Scientist: The target is an addiction module toxin of the RelE/StbE family, from Pseudomonadota: MKRLQWDDRALADLEDIATYLAADSPNAARRVVGDIRAVALLLETSPLFGRKTSKPLVRKLVLFRRPYILTYAVEGDEVRILSVIHQRRNRH

The starting antibody Fv, numbered sequentially along each chain, is: VH: EVQLVESGGGLVKPGGSLKLSCAASGFLFELSYLSWVRQSPEKRLEWVATIIVFLELIYYPDSVKGRFTISRDNAKNTLYLQMSSLRSDDTAIYYCTRLILSRSYGTYWGQGTILTVSS VL: DIVVTQSPKFMSTSAGDRVSITCKARQDVSDYFNWYQQKPGQSPKLLIYRATNRFTGVPDRFTGSGSGTDFTLTISSVQSEDVADYFCQQYKNRRWTFGAGTKLELK

Predicted starting complex, target first:
């Protein structure tokens, strides 16, 4: 079981997402941030769930039915959330 | 407008307990990064507790770990600091702070509430 | 936790002078570093964030520089309203430590 860690960039990304959504719906902001947190917690037991990237140890996970991509690294006994990206214009 | 208003300070004897409150407004409290910072009579600033509300993560320095408990009430937009086993060197102004890590970075501080621990 | 040492403790200067305050962190804190100003009877106010960025409303005579372990706050032309205490802060890994402070006065 890995220890879940959050980079400050990922915290900032979550704040941006929450602020954007809460302008119209505080409840939607709560639910989306909660879904992102829940998926991140699953990575403690299933760290290889996301797809590999070209960068060593870095994986991406597209959230089910949400326009967000969770980028994370698996290093030793840690899973470190690096960023949370909104799919805005250029999906690859 | 971000506002943070601390209350609950006072005079307490060594070994006593006190609970501080911080009423918050102007932001989504449930999705915030909040801390308590104290300033001694010698003007030294010391971080004493953090809660990242939206991740339910809590941190303390060793100086207060086991004696202080940070908590919150989301419905009341209120942050708390429960302090126990108080010592004279806990005497300080206690500030409630909010940290914003995103593109509009900032730290916001209340006016503080005074705790005095003396016999 | 990461010890931060701040110098000088006290500074007496003349209006219009250039002054610098330094902080050293015992470990690399990247750019997770802030500077605060505190006037008597007030709470600390953010001046510089992420080592080099002026916060909203801060005059351009205040400049932050450095990264890693060595950080400097420079006031290019000290004015009477700059009489205050100044503190630095590292916040890497969400565990905050502050410098001991610098009291700036005018002669």
């Amino acid at each position: 079981m890995k220890r879940l860690q959050w980079d400050d960039r990922a915290l900032a990304d979550l704040e941006d997402i929450a602020t954007y959504l809460a302008a119209d719906s505080p409840n939607a902001a709560r639910r989306v941030v909660g879904d992102i947190r829940a998926v991140a917690l699953l990575l403690e037991t299933s760290p290889l769930f996301g797809r590999k990237t070209s960068k060593p140890l870095v994986r991406k996970l597209v959230l089910f039915r949400r326009p967000y991509i969770l980028t994370y690294a698996v290093e030793g006994d840690e899973v470190r959330i690096l960023s949370v990206i909104h799919q805005r214009r250029n999906r690859h | 407008e971000v506002q943070l208003v601390e209350s609950g300070g006072g005079l307490v004897k060594p070994g006593g307990s006190l609970k501080l409150s911080c009423a918050a407004s102007g932001f989504l409290f449930e999705l915030s990064y909040l801390s308590w910072v104290r300033q001694s009579p010698e003007k030294r600033l010391e971080w004493v507790a953090t809660i990242i509300v939206f991740l339910e993560l809590i941190y303390y320095p060793d100086s207060v770990k086991g004696r202080f408990t940070i908590s919150r009430d989301n419905a009341k937009n209120t942050l708390y600091l429960q302090m126990s086993s108080l010592r004279s060197d806990d005497t300080a102004i206690y500030y409630c702070t909010r940290l914003i890590l995103s593109r509009s970075y900032g730290t916001y501080w209340g006016q503080g509430t005074i705790l005095t621990v003396s016999s | 936790d990461i010890v931060v040492t701040q110098s000088p403790k006290f500074m007496s200067t003349s209006a219009g002078d250039r002054v610098s305050i330094t902080c050293k962190a015992r470990q690399d804190v990247s750019d997770y570093f802030n500077w605060y100003q505190q006037k008597p009877g007030q709470s600390p106010k953010l001046l510089i964030y992420r080592a080099t960025n002026r916060f909203t409303g801060v005059p351009d005579r205040f400049t932050g520089s450095g990264s890693g372990t060595d950080f400097t706050l420079t006031i290019s032309s000290v004015q009477s309203e700059d009489v205050a205490d100044y503190f630095c802060q590292q916040y890497k890994n969400r565990r905050w430590t502050f410098g001991a402070g610098t009291k700036l006065e005018l002669k």

Colleague: Every structure and change in binding we discuss is computed, not measured.

Scientist: The first step makes heavy-chain L28I and F54Y. L28, in CDR-H1, grazes target A22 and P26, while F54, in CDR-H2, rests against target L11, L14 and V33. What happens?

Colleague: The pair comes out ahead in the prediction and becomes the template. I28 settles against P26. Y54 gives up L11, keeps L14 and V33, and adds packing and a hydrogen bond with target E15. Tyrosine plausibly suits a greasy patch with an acidic edge, but either mutation could be responsible.

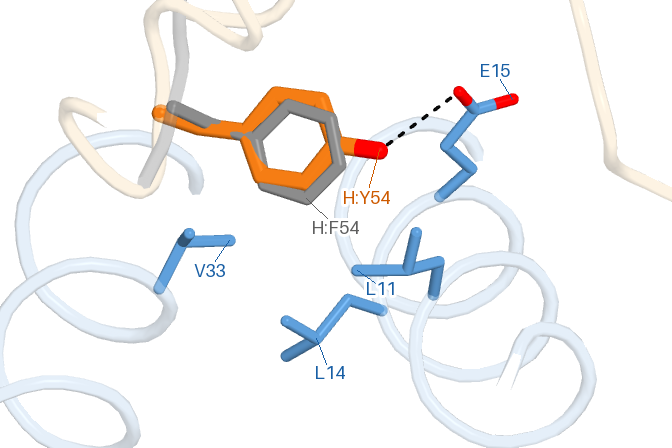
Heavy-chain F54Y beside target L11, L14, E15 and V33, with the old side chain gray, the new one orange and target residues blue. Each close-up shows one of several predicted models, with close polar atoms joined by dashes; the text goes by what most predictions agree on, which may be fewer bonds.

Scientist: Next are heavy-chain L57Y and R103Q with light-chain R94K. L57 brushes target W6, and R103 has a backbone hydrogen bond to target D16. R94 bonds to the W6 backbone, forms a salt bridge with target D8 and leans on L11.

Colleague: Predicted binding is about level, so the template stays. Y57 lies against W6 and bonds to the backbone of target L4. Q103 and K94 preserve the polar contacts, but K94 leaves L11, and heavy-chain Y54 leaves V33. Gains and losses may cancel.

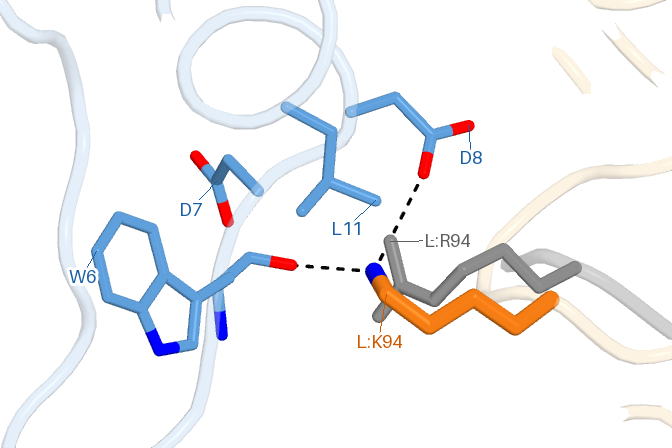
Light-chain R94K with target W6, D7, D8 and L11.

Scientist: What about heavy-chain E30D and L55F? E30 forms a salt bridge with target R30. L55 nestles among target W6, L11, L14 and R37, with a backbone hydrogen bond to R37.

Colleague: Together they are expected to hurt badly. D30 keeps the bridge. F55 reaches V33 but loses L11 and the backbone bond, and neighboring heavy-chain E56 loses its salt bridge with R37. The bulkier ring may displace the loop, though its effect isn't isolated.

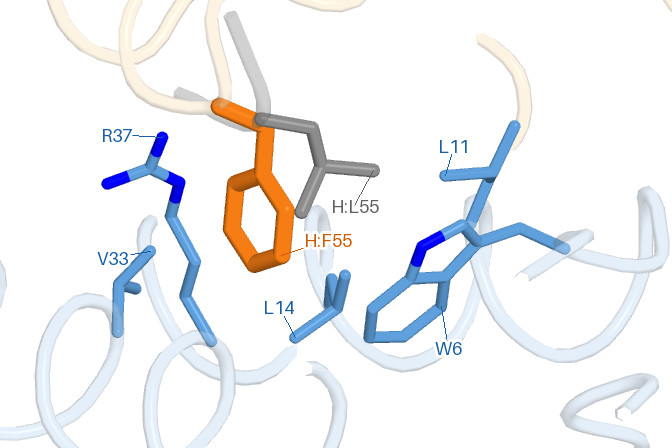
Heavy-chain L55F among target W6, L11, L14, V33 and R37.

Scientist: Now take heavy-chain Y33T, Y54F and S102A. Y33 skims target L11 and E15, and Y54 contacts L14, E15 and V33. S102, in CDR-H3, sits against E15 and D16, with a backbone bond to E15.

Colleague: This step falls far behind in the prediction. F54 loses its hold on E15, A102 keeps the backbone bond but leaves D16, and T33 only grazes E15. All three trim side chains around E15, which may leave it poorly supported, but I can't apportion the blame.

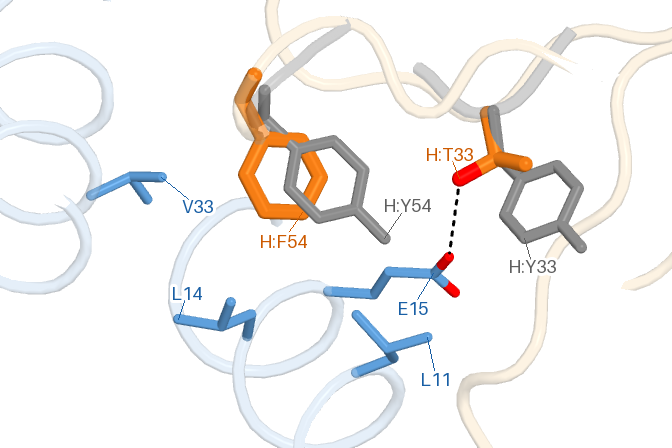
Heavy-chain Y54F and Y33T near target L11, L14, E15 and V33.

Scientist: And light-chain R94G alone? That CDR-L3 arginine touches target W6, D8 and L11.

Colleague: It is expected to help, and G94 enters the template. Glycine hardly reaches D8, and the hydrogen bond, salt bridge and packing are gone, so the contacts don't explain the gain. Perhaps the loop sits more comfortably without arginine.

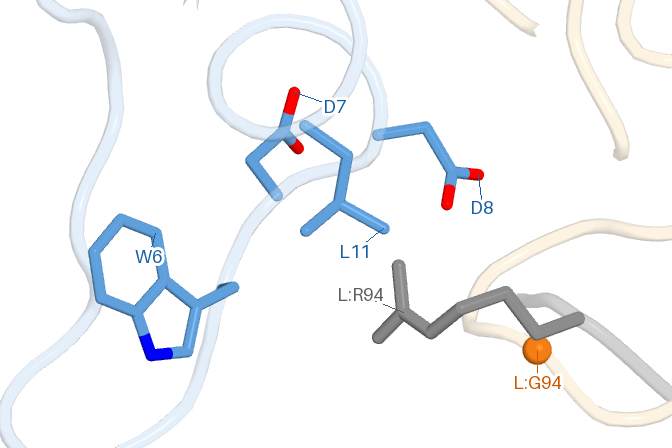
Light-chain R94G with target W6, D7, D8 and L11.

Scientist: How does heavy-chain Y33R fare? In this template, Y33 rests on target L11.

Colleague: The prediction puts it behind. R33 scarcely meets L11, and heavy-chain Y54 loses its packing and hydrogen bond with target E15. Arginine forms no salt bridge with that glutamate, and the ring may have been helping to position Y54.

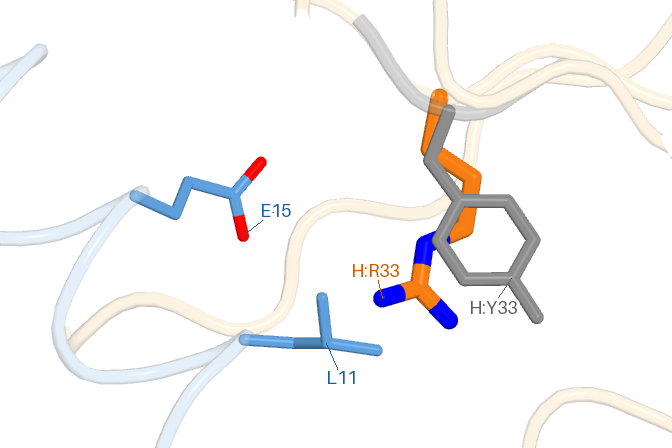
Heavy-chain Y33R near target L11 and E15.

Scientist: The next step pairs heavy-chain S102G with S104R. S102 contacts target E15 and D16, while S104 has no consistent partner.

Colleague: The prediction hardly moves, and neither is kept. G102 loses the backbone bond to E15 and only brushes A12 and D16. R104 reaches target T19, and heavy-chain L101 now packs against E15, which may compensate.

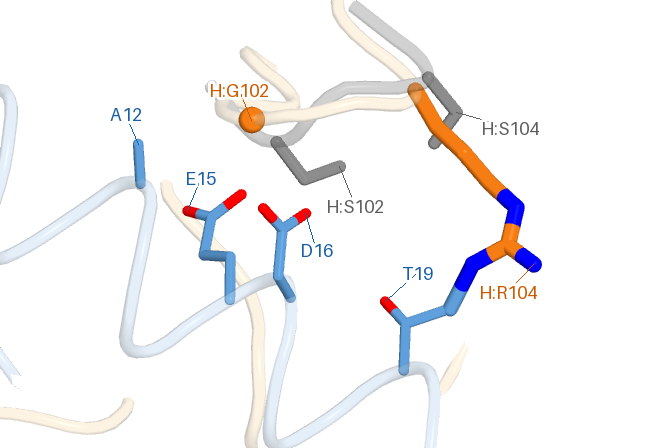
Heavy-chain S102G and S104R with target A12, E15, D16 and T19.

Scientist: What of heavy-chain I28E, where isoleucine lies against target P26?

Colleague: That mutation is expected to hurt, even though E28 keeps P26 and adds a salt bridge with target R30. The contacts offer no clear explanation. Heavy-chain E30 already pairs with R30, so another acid may not repay the cost of shedding water.

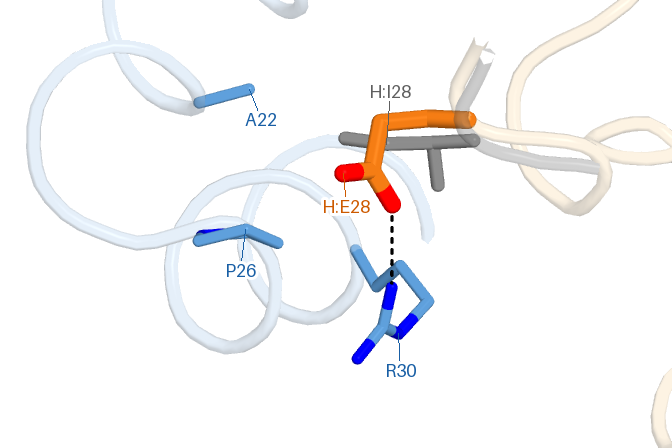
Heavy-chain I28E beside target A22, P26 and R30.

Scientist: Then come heavy-chain L31F and Y54F with light-chain Y32S. L31 touches target R30 and V33, Y54 touches L14, E15 and V33, and Y32 rests against D8.

Colleague: It is roughly a tie in the prediction, so the template stands. F31 leaves V33 and spreads over target A18, A22, A29 and R30. F54 retains only L14, and S32 hydrogen-bonds to D8. The new contacts may offset the lost ones, and the Y54 hydroxyl seems dispensable in this combination.

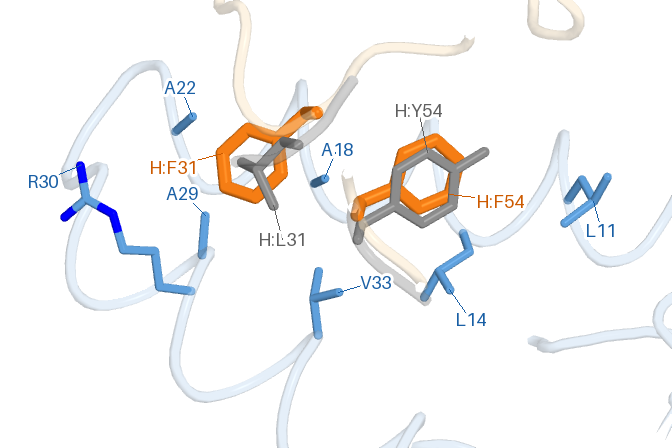
Heavy-chain L31F and Y54F with target L11, L14, A18, A22, A29, R30 and V33.

Scientist: Suppose we make heavy-chain L55Q. The leucine contacts target W6, L14 and R37.

Colleague: Glutamine comes out behind in the prediction. It keeps those partners and the backbone bond to R37, and even reaches L11, but heavy-chain Y54 and S102 lose some packing. A polar amide is probably a poor match for this largely hydrophobic spot.

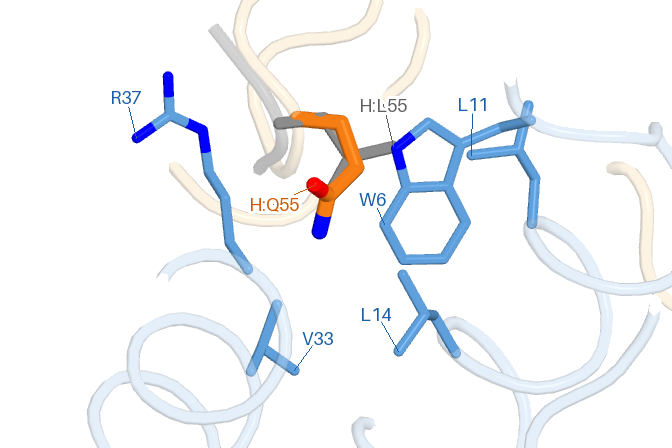
Heavy-chain L55Q among target W6, L11, L14, V33 and R37.

Scientist: And heavy-chain Y54S, replacing the tyrosine that covers target L14 and V33 and bonds to E15?

Colleague: Expect it to hurt. S54 merely grazes V33 and R37, while heavy-chain S102 and R103 also lose contacts around target E15 and D16. Serine has a hydroxyl but apparently lacks the bulk to fill the site or the length to reach E15.

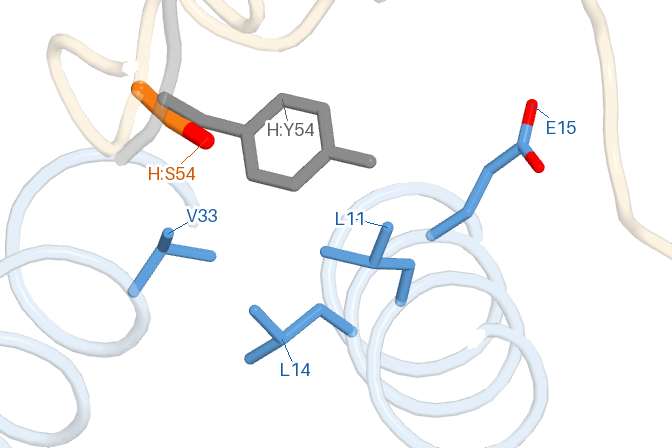
Heavy-chain Y54S with target L11, L14, E15 and V33.

Scientist: Now combine heavy-chain S102G with light-chain Y32W and G94K. S102 lies against target E15 and D16, Y32 leans on D8, and G94 hardly touches D8.

Colleague: The combination comes out ahead in the prediction, and all three join the template. K94 restores the bond to the target W6 backbone and the salt bridge with D8. W32 packs against D8, G102 makes only glancing contacts, and heavy-chain I28 gains target R30. Lysine might supply useful charge without arginine's bulky tip, but no mutation earns the credit alone.

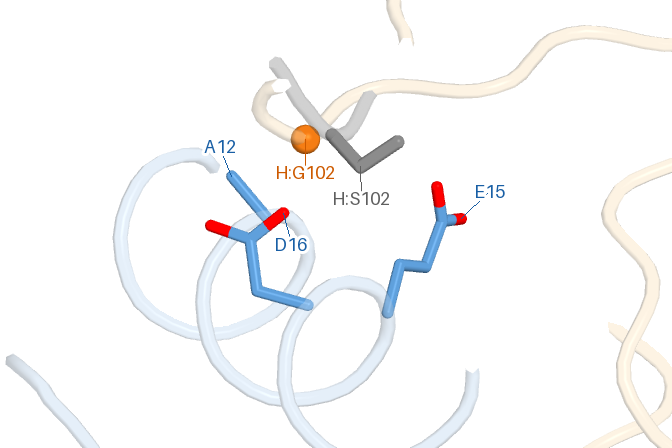
Heavy-chain S102G near target A12, E15 and D16.

Scientist: How about heavy-chain L31I with light-chain R50K? L31 covers target A29, R30 and V33, and R50, in CDR-L2, sits near the similarly charged target R9.

Colleague: These are expected to hurt. I31 trades V33 for A18, and K50 has no lasting target contact. Moving a positive charge away from R9 ought to be favorable, so I suspect isoleucine's different branching, although the effects aren't separated.

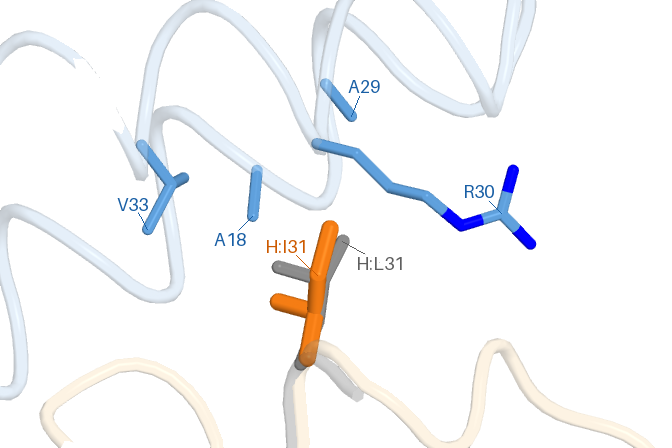
Heavy-chain L31I with target A18, A29, R30 and V33.

Scientist: What does heavy-chain L101N do? L101 packs against target L11 and A12 and has a backbone bond to E15.

Colleague: It lands behind the template in the prediction. N101 only skims D8, L11, A12 and E15, the backbone bond disappears, and light-chain K94 loses its bridge to D8. Leucine probably anchors CDR-H3 on a nonpolar face of the helix that asparagine matches poorly.

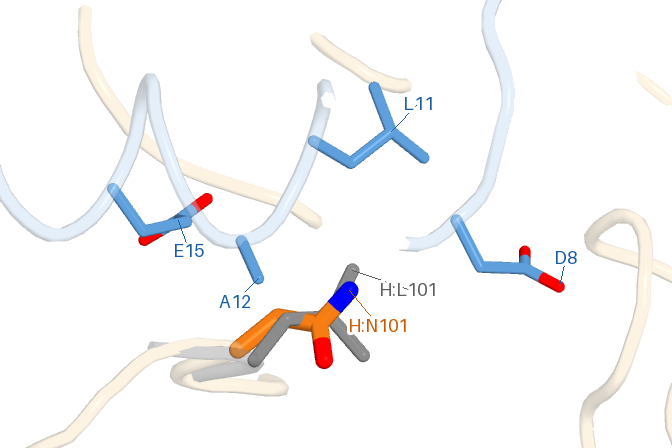
Heavy-chain L101N with target D8, L11, A12 and E15.

Scientist: And light-chain W32Y, where tryptophan rests against target D8?

Colleague: Predicted binding is essentially unchanged, so W32 stays. Tyrosine packs against D8 too, suggesting that either ring serves and that tryptophan alone did not drive the earlier gain.

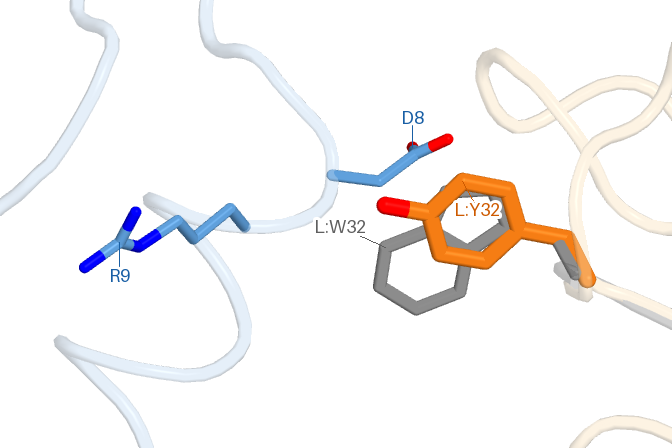
Light-chain W32Y beside target D8 and R9.

Scientist: Which design is best overall?

Colleague: The template with heavy-chain L28I, F54Y and S102G and light-chain Y32W and R94K, the last reached through glycine. It comes out far ahead of the start in the prediction, with a confidently modelled interface. Its sequence is: VH: EVQLVESGGGLVKPGGSLKLSCAASGFIFELSYLSWVRQSPEKRLEWVATIIVYLELIYYPDSVKGRFTISRDNAKNTLYLQMSSLRSDDTAIYYCTRLILGRSYGTYWGQGTILTVSS VL: DIVVTQSPKFMSTSAGDRVSITCKARQDVSDWFNWYQQKPGQSPKLLIYRATNRFTGVPDRFTGSGSGTDFTLTISSVQSEDVADYFCQQYKNKRWTFGAGTKLELK

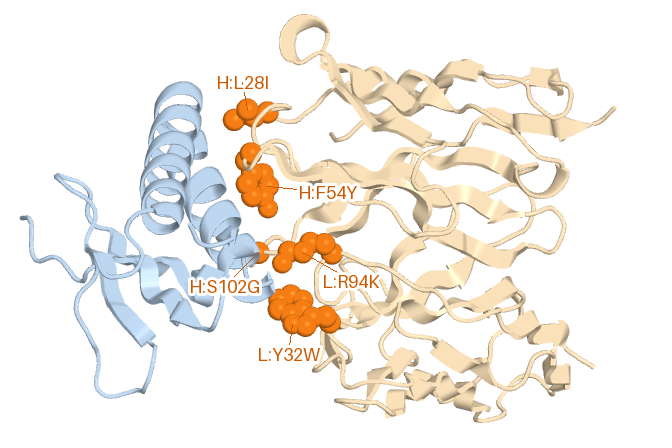
The final complex, with the target pale blue, the binder pale orange and side chains that differ from the start as orange spheres.

Scientist: So what does this target want from a binder?

Colleague: The predictions favor hydrophobic packing bordered by polar contacts. On the heavy chain, that means leucine at 101 against target L11 and A12, leucine at 55 against W6, L14 and R37, and a ring at 54 over L14, with tyrosine also bonding to E15. I28 and L31 cover the stretch from target P26 to V33. At the edges, heavy-chain E30, E56 and R103 pair with target R30, R37 and D16, respectively. Light-chain K94 and a tryptophan or tyrosine at 32 meet target D8.

The predictions disfavor polar replacements for heavy-chain L55 and L101, serine at 54, arginine at 33 and glutamate at 28. Heavy-chain L55F, Y33T and L31I are suspect only as parts of combinations. A salt bridge is no guarantee, either: adding one at heavy-chain 28 is expected to hurt, while replacing the bridging light-chain R94 with glycine is expected to help.